# Minibinder substitutions against a bacterial DUF3574 domain-containing protein

Target sequence: MREYDLYVPLTYNDGTPIEPEKLGRLKDRLLDAFGGLTFFPQRSEGHWKVGDVAFRDEIVILRVLTADQARARRFFRSLKEELKRELRQEEILIVEKKAQVI

Starting binder: SKARELAETLKQIAQIAAENPELRSELAALILEIGEDYSPELGEAGQRYARAAMIRVLNGRPPIPDPDEFFKNQ

Predicted complex (target, then binder):
């Protein structure tokens, strides 16, 4: 069993907000490919404090679990390159971890 | 303070990444692990700080956020 954590920025490099629809489509793609995902932060309780937008969460994590490592690696290698173009990022961080299901 | 300690450590990693751009992805992942190590003391605020630093390092955009400003509203 492998865990894949995809780290998705919420702004372009110039600070412009990335369109929320892009995140929605990304979530849908992960759901379609893997049947489920966990989205972080779940506790955005979320304290929009007065006027301090620059220090709010700049990134979200999309996590999937799968037993099919070969398919997941192919999927995420392709997705990484698409996201670099679509989100105008030099790099997109995806972390693979070994996970033991109890 | 633990917030200062975290920020100083992440500044050192950011400097290494600036001097060694080929290591950005590995150092970005290390930043995230360090932020998790500070969870007992800083809770999610430490993890949020590490994520903000990570994305700057990953994209070659130092400096990392000022810890005094970042943790003021946590």
């Amino acid at each position: 069993m492998r865990e894949y954590d995809l780290y998705v920025p919420l702004t372009y490099n110039d600070g412009t907000p990335i369109e929320p629809e892009k995140l929605g489509r990304l979530k849908d793609r992960l759901l379609d490919a893997f049947g489920g995902l966990t989205f972080f932060p779940q506790r955005s309780e979320g304290h929009w404090k007065v006027g301090d937008v620059a220090f709010r969460d700049e990134i979200v994590i999309l996590r999937v679990l799968t037993a099919d490592q070969a398919r997941a690696r192919r999927f995420f290698r392709s997705l990484k390159e698409e996201l670099k173009r679509e989100l105008r990022q030099e790099e997109i961080l995806i972390v693979e971890k070994k996970a033991q299901v109890i | 303070s633990k917030a200062r300690e975290l920020a100083e450590t992440l500044k050192q990693i950011a400097q290494i990444a600036a001097e060694n751009p080929e290591l950005r992805s590995e150092l970005a992942a290390l930043i995230l692990e360090i932020g998790e190590d500070y969870s007992p003391e800083l809770g999610e605020a430490g993890q949020r700080y590490a994520r903000a630093a990570m994305i700057r390092v990953l994209n070659g955009r130092p400096p990392i956020p000022d810890p005094d400003e970042f943790f003021k509203n946590q």

All structures and binding outcomes here were computed, and none was measured.

## Design 1: L32I, R56Y and P65K

In the starting binder, L32 on helix 2 packed against target Y7, R56 on helix 3 formed a salt bridge with target E58, and loop residue P65 rested on target F55. Given L32I, R56Y and P65K, the binder was predicted to bind worse. No reliable pose emerged. Removing the arginine's charge may have hurt, but the substitutions could not be separated, and the starting binder remained the baseline.

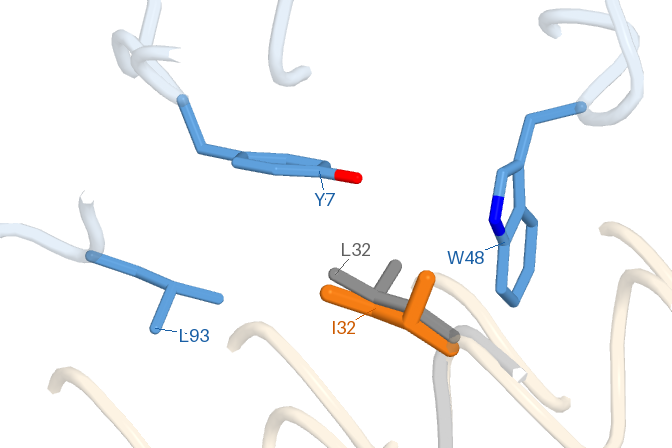
L32I near target Y7, W48 and L93, with the old side chain gray, the new one orange and target residues blue. Each close-up shows one of several predicted models, with close polar atoms joined by dashes; the text follows the consensus of the predictions, so the two can differ.

## Design 2: R48N, R56N and R61E

Binder R48 on helix 3 paired with target D57, R56 paired with target E58, and loop residue R61 packed on target N13 and hydrogen-bonded to its backbone. Against the baseline, R48N, R56N and R61E came out weaker in the prediction. The complex could not be placed confidently, perhaps because neither asparagine could replace a salt bridge to the target's acidic residues.

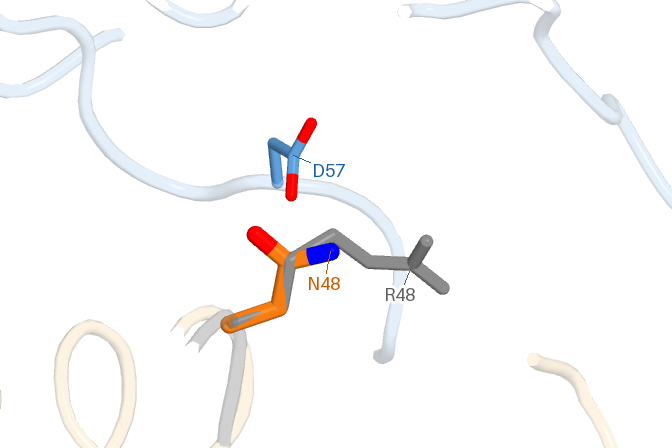
R48N near target D57, with the variant laid onto the earlier pose.

## Design 3: N59K

Binder N59, on helix 3, hydrogen-bonded to target Q89 and the backbone of E90. The predicted effect of N59K was an improvement, making this the new baseline.

The lysine hydrogen-bonded to target N13, Q89 and the T11 backbone, and packed on N13. The pose shifted: binder I55 met target D57, and binder L58 made a backbone hydrogen bond with target E91. Binder R56 lost target E58, while binder E69 and F70 left target F55. Lysine's reach into the T11–N13 loop probably outweighed those losses.

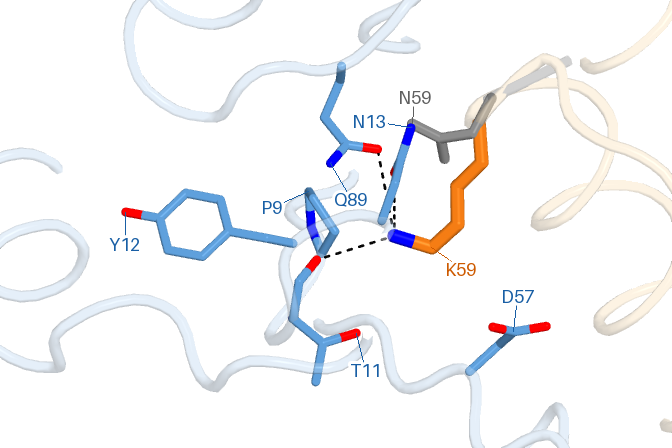
N59K among target T11, N13 and Q89, with the old binder laid onto the new pose.

## Design 4: A28G and R61E

Binder A28, on helix 2, grazed target L93, and R61 packed on target N13. With A28G and R61E, the binder was expected to bind far worse, and both were dropped. There was no dependable pose to explain the loss or assign it to either substitution.

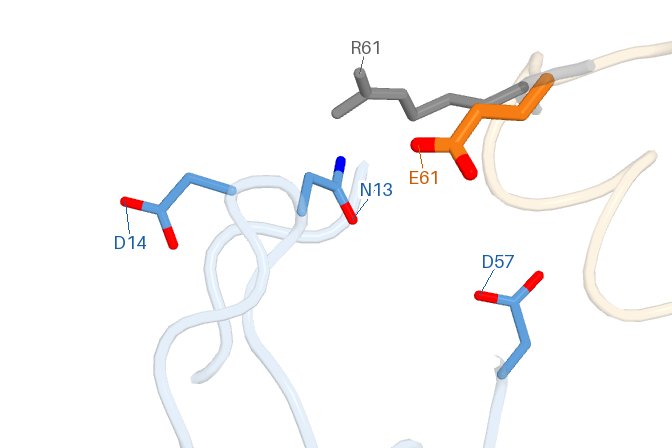
R61E near target N13, D14 and D57.

## Design 5: L32Y and L58H

Binder L32 lay against target Y7, while L58 on helix 3 packed on target L93 and shared a backbone hydrogen bond with E91. L32Y and L58H versus the baseline: far weaker predicted binding. No convincing pose was found. Bulkier, more polar rings may have fitted poorly on this hydrophobic patch, though neither was tested alone.

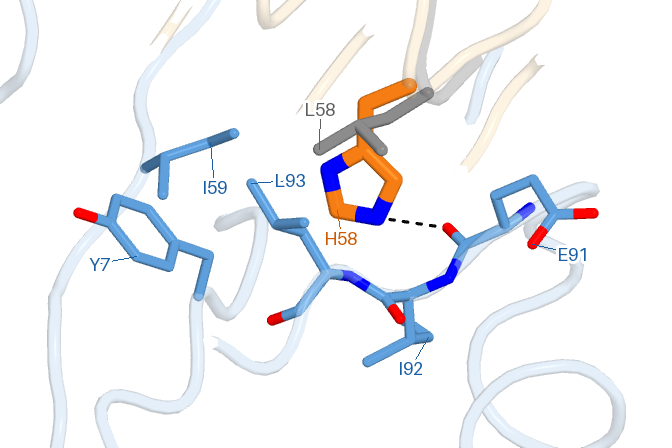
L58H near target Y7, E91 and L93.

## Design 6: T9I and R51Q

Binder T9, on helix 1, had no steady target contact, and R51 on helix 3 only brushed target Q42 and I61. The computed effect of T9I and R51Q was better binding, and both joined the baseline.

I9 stayed off the target, while Q51 packed on target I59. In a shifted pose, binder R56 packed on target D57. Binder K59 gained a hydrogen bond to the target's T11 side chain but lost those to N13 and Q89, and binder L58 lost its backbone bond. A shorter, neutral glutamine may have settled more easily against I59, but T9I could also have contributed.

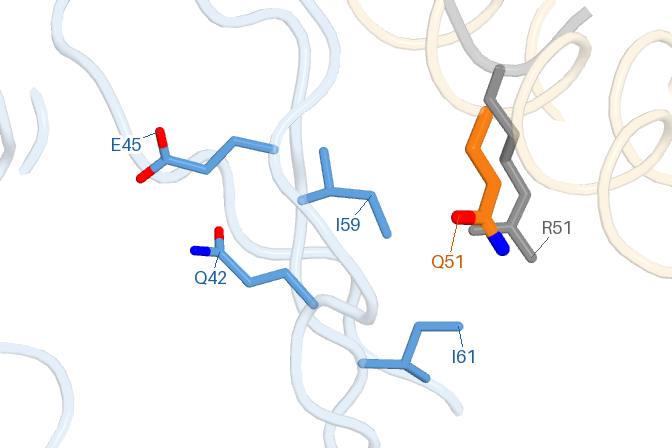
R51Q near target Q42, I59 and I61.

## Design 7: R24H, R56N and E69L

Binder R24 on helix 2 formed a salt bridge with target E90. Binder R56 packed on target W48 and D57, also pairing with D57's charge, and E69 on helix 4 skimmed target H47. Given R24H, R56N and E69L, the binder was predicted to bind far worse. The pose was unresolved; losing the arginines' salt bridges was a plausible cause.

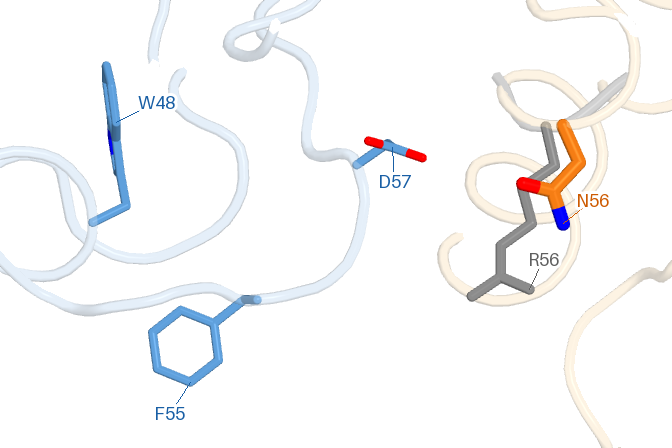
R56N near target W48, F55 and D57.

## Design 8: Q12E, A28G and F70Y

Binder Q12 on helix 1 and F70 on helix 4 had no lasting target contacts, and A28 grazed target L93. Compared with the baseline, Q12E, A28G and F70Y gave stronger predicted binding, and all were carried forward.

E12 made no steady contact, G28 still grazed L93, and Y70 lightly touched target A54 and D57. These contacts did little to explain the gain, although glycine at 28 was evidently tolerated here.

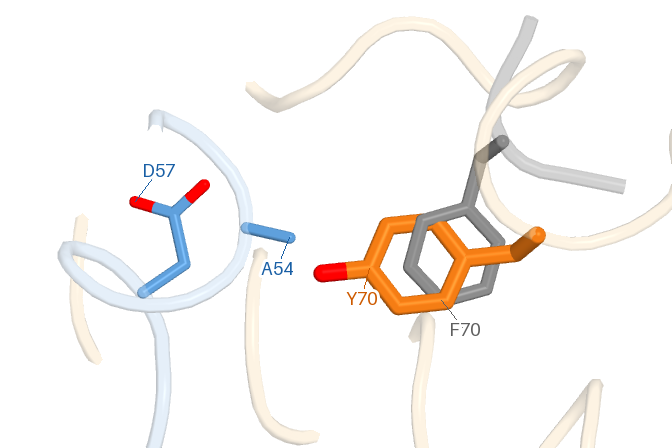
F70Y near target A54 and D57.

## Design 9: R61E

Binder R61 now made only glancing contact with target N13. The modelled effect of R61E alone was a reduction in binding, so the baseline stood.

E61 still brushed N13, but binder R56 lost its packing and salt bridge with target D57. In this background, the charge reversal may have acted indirectly by unsettling that pair.

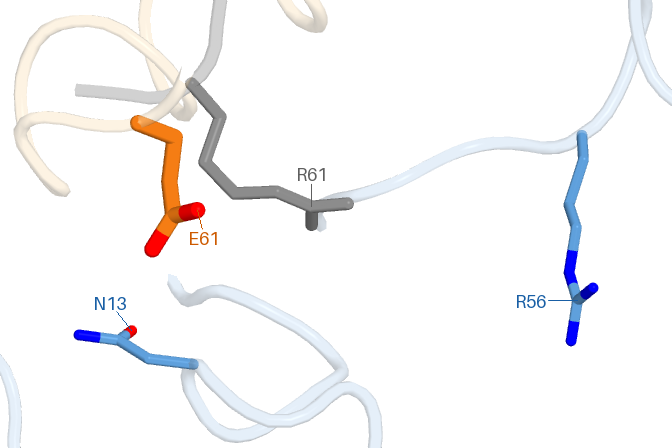
R61E near target N13 and R56.

## Design 10: K11Q, R61E, P63E and Y70F

Binder K11 on helix 1 and P63 in the loop had no steady target contacts. R61 brushed target N13, and Y70 brushed target A54 and D57. With K11Q, R61E, P63E and the reversion Y70F, the binder was expected to bind better, and this became the baseline.

None of the new residues touched the target consistently, so contacts did not explain the result. R61E had been unfavorable alone, suggesting that its companions offset its cost or changed its effect.

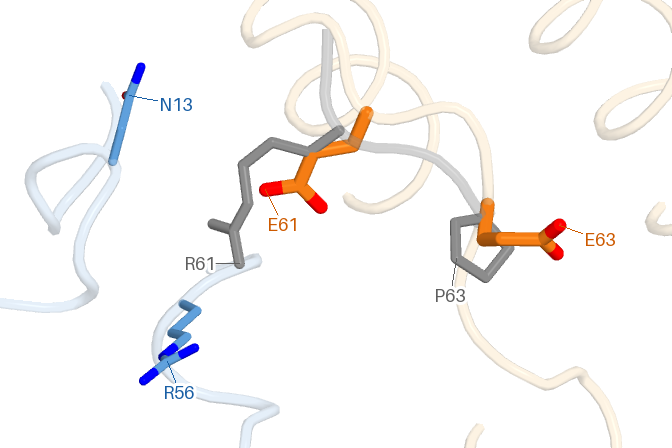
R61E and P63E near target N13 and R56.

## Design 11: S25V, I55K and L58Y

Binder S25 on helix 2 hydrogen-bonded to target E91. On helix 3, I55 packed on target P9, D57 and I59, and L58 on target E91 and L93. S25V, I55K and L58Y versus the baseline: far weaker in the prediction.

No reliable pose was obtained. Valine lacked serine's hydroxyl, lysine brought charge to a largely nonpolar spot, and tyrosine added bulk. Any of these could have been responsible.

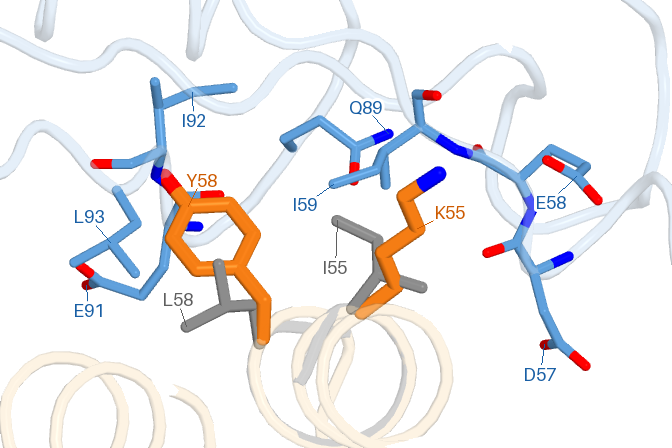
I55K and L58Y near target D57, I59, E91 and L93, with the variant laid onto the earlier pose.

## Design 12: R24H, I55M and K59Q

Binder R24 paired with target E90, and I55 sat on target P9, D57 and I59. Binder K59 hydrogen-bonded to target T11's backbone and side chain and packed on N13. The predicted effect of R24H, I55M and K59Q was a large reduction in binding.

H24 lost E90, M55 kept P9 and I59 but left D57, and Q59 traded T11 for hydrogen bonds to target N13 and Q89. A new salt bridge from binder E61 to target R56 apparently could not compensate. The lost E90 and T11 interactions were likely contributors, though neither was isolated.

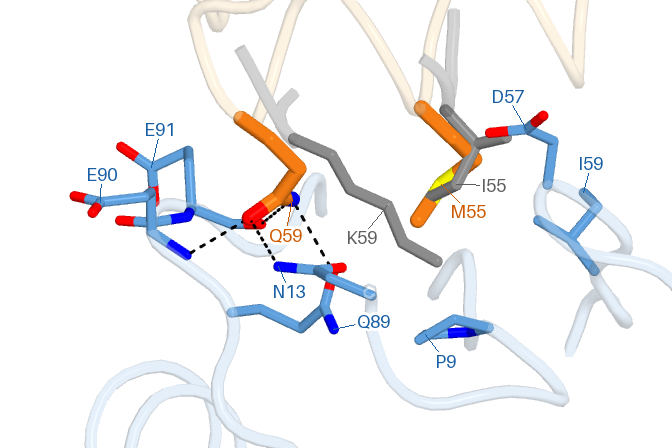
K59Q and I55M near target P9, N13, I59 and Q89.

## Design 13: R24H, S25N, E36K and R56L

On helix 2, binder R24 paired with target E90, S25 hydrogen-bonded to target E91, and E36 paired with target K97. Binder R56 held target D57. Given R24H, S25N, E36K and R56L, the binder was predicted to bind far worse. No trustworthy pose remained. The substitutions removed salt-bridge partners across the interface, and K36 may also have repelled K97.

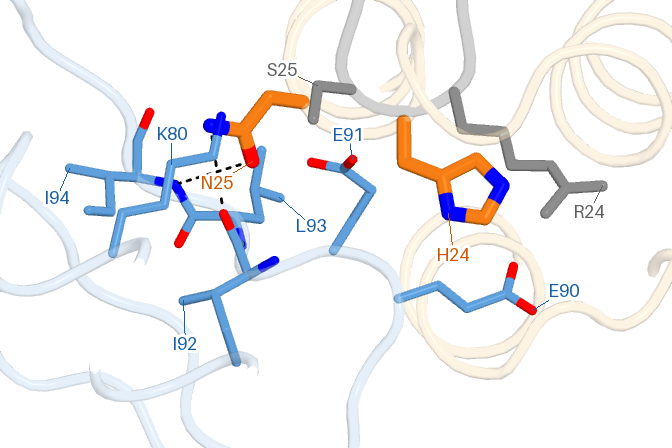
S25N and R24H near target K80, E90 and E91.

## Design 14: R56G

Binder R56 both packed against target D57 and formed a salt bridge with it. Relative to the baseline, R56G gave far weaker computed binding.

G56 had no steady target contact. This isolated substitution supported a real role for the arginine in the model, consistent with the losing designs that carried tyrosine, asparagine or leucine there. Glycine may also have loosened helix 3.

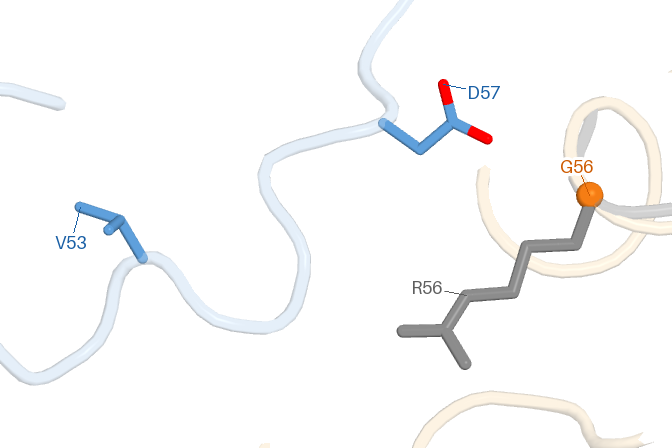
R56G near target V53 and D57.

## Design 15: A52M

Binder A52, on helix 3, lightly touched target D57. The predicted effect of A52M was a large drop in binding.

M52 merely brushed target R56 and E58. The contacts gave no clear cause, but a long, nonpolar side chain may have crowded this charged stretch without finding a pocket.

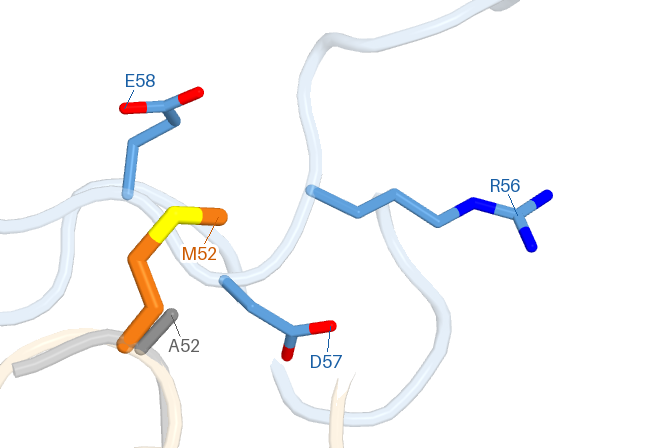
A52M near target R56, D57 and E58.

## Design 16: K59R

Binder K59 hydrogen-bonded to target T11 and packed on N13. With K59R, the binder was expected to bind about the same, so lysine stayed.

R59 kept the T11 backbone bond and N13 packing, lost the T11 side-chain bond, and added hydrogen bonds to target N13, Q89 and the R56 backbone. Binder E61 also paired with target R56. However, R59 lay close to that arginine's positive charge, which may have cancelled the gains.

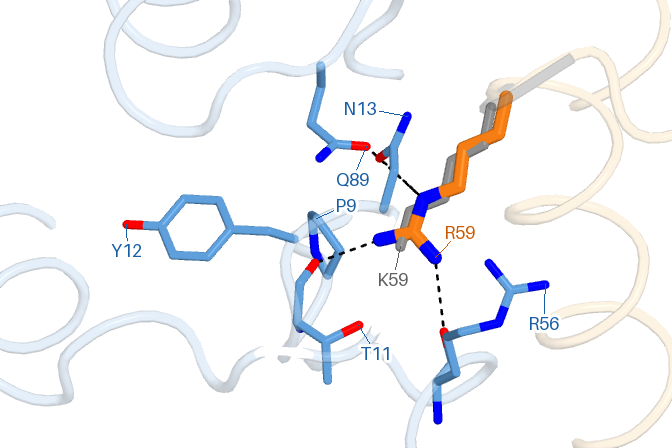
K59R near target T11, N13, R56 and Q89.

## What the target wants from a binder

Design 10 was the best overall, with a confidently modelled interface and far better predicted binding than the start. It carried T9I, K11Q, Q12E, A28G, R51Q, N59K, R61E and P63E.

Final binder: SKARELAEILQEIAQIAAENPELRSELGALILEIGEDYSPELGEAGQRYAQAAMIRVLKGEPEIPDPDEFFKNQ

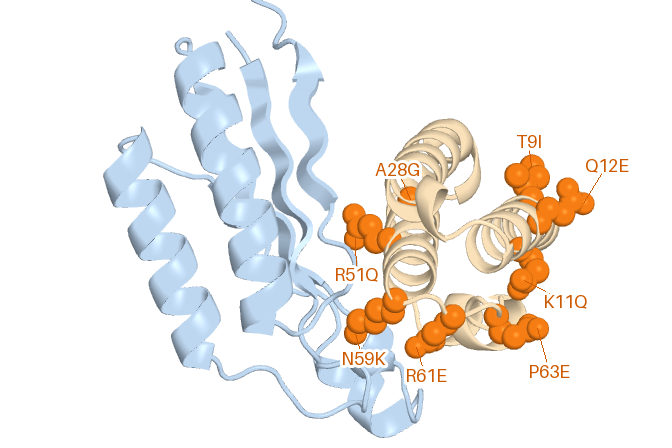
The final complex, with the target pale blue, the binder pale orange and side chains that differ from the start as orange spheres.

The predictions favored a nonpolar core of binder L32, M54, I55 and L58 over target Y7, P9, I59 and L93, with binder Q51 also against I59. Around it, they favored binder R24 opposite target E90, S25 opposite E91, and E36 opposite K97. Support for these choices came from contacts and combined substitutions, so their individual importance remained uncertain.

The clearest predicted preferences were on binder helix 3: arginine at 56 for target D57, a long, positive lysine or arginine at 59 for the target's T11–N13 loop, and a small alanine at 52. The predictions argued against adding bulk at 52, putting charge or polar rings into the core, and stripping away the surrounding salt bridges, above all that of binder R56.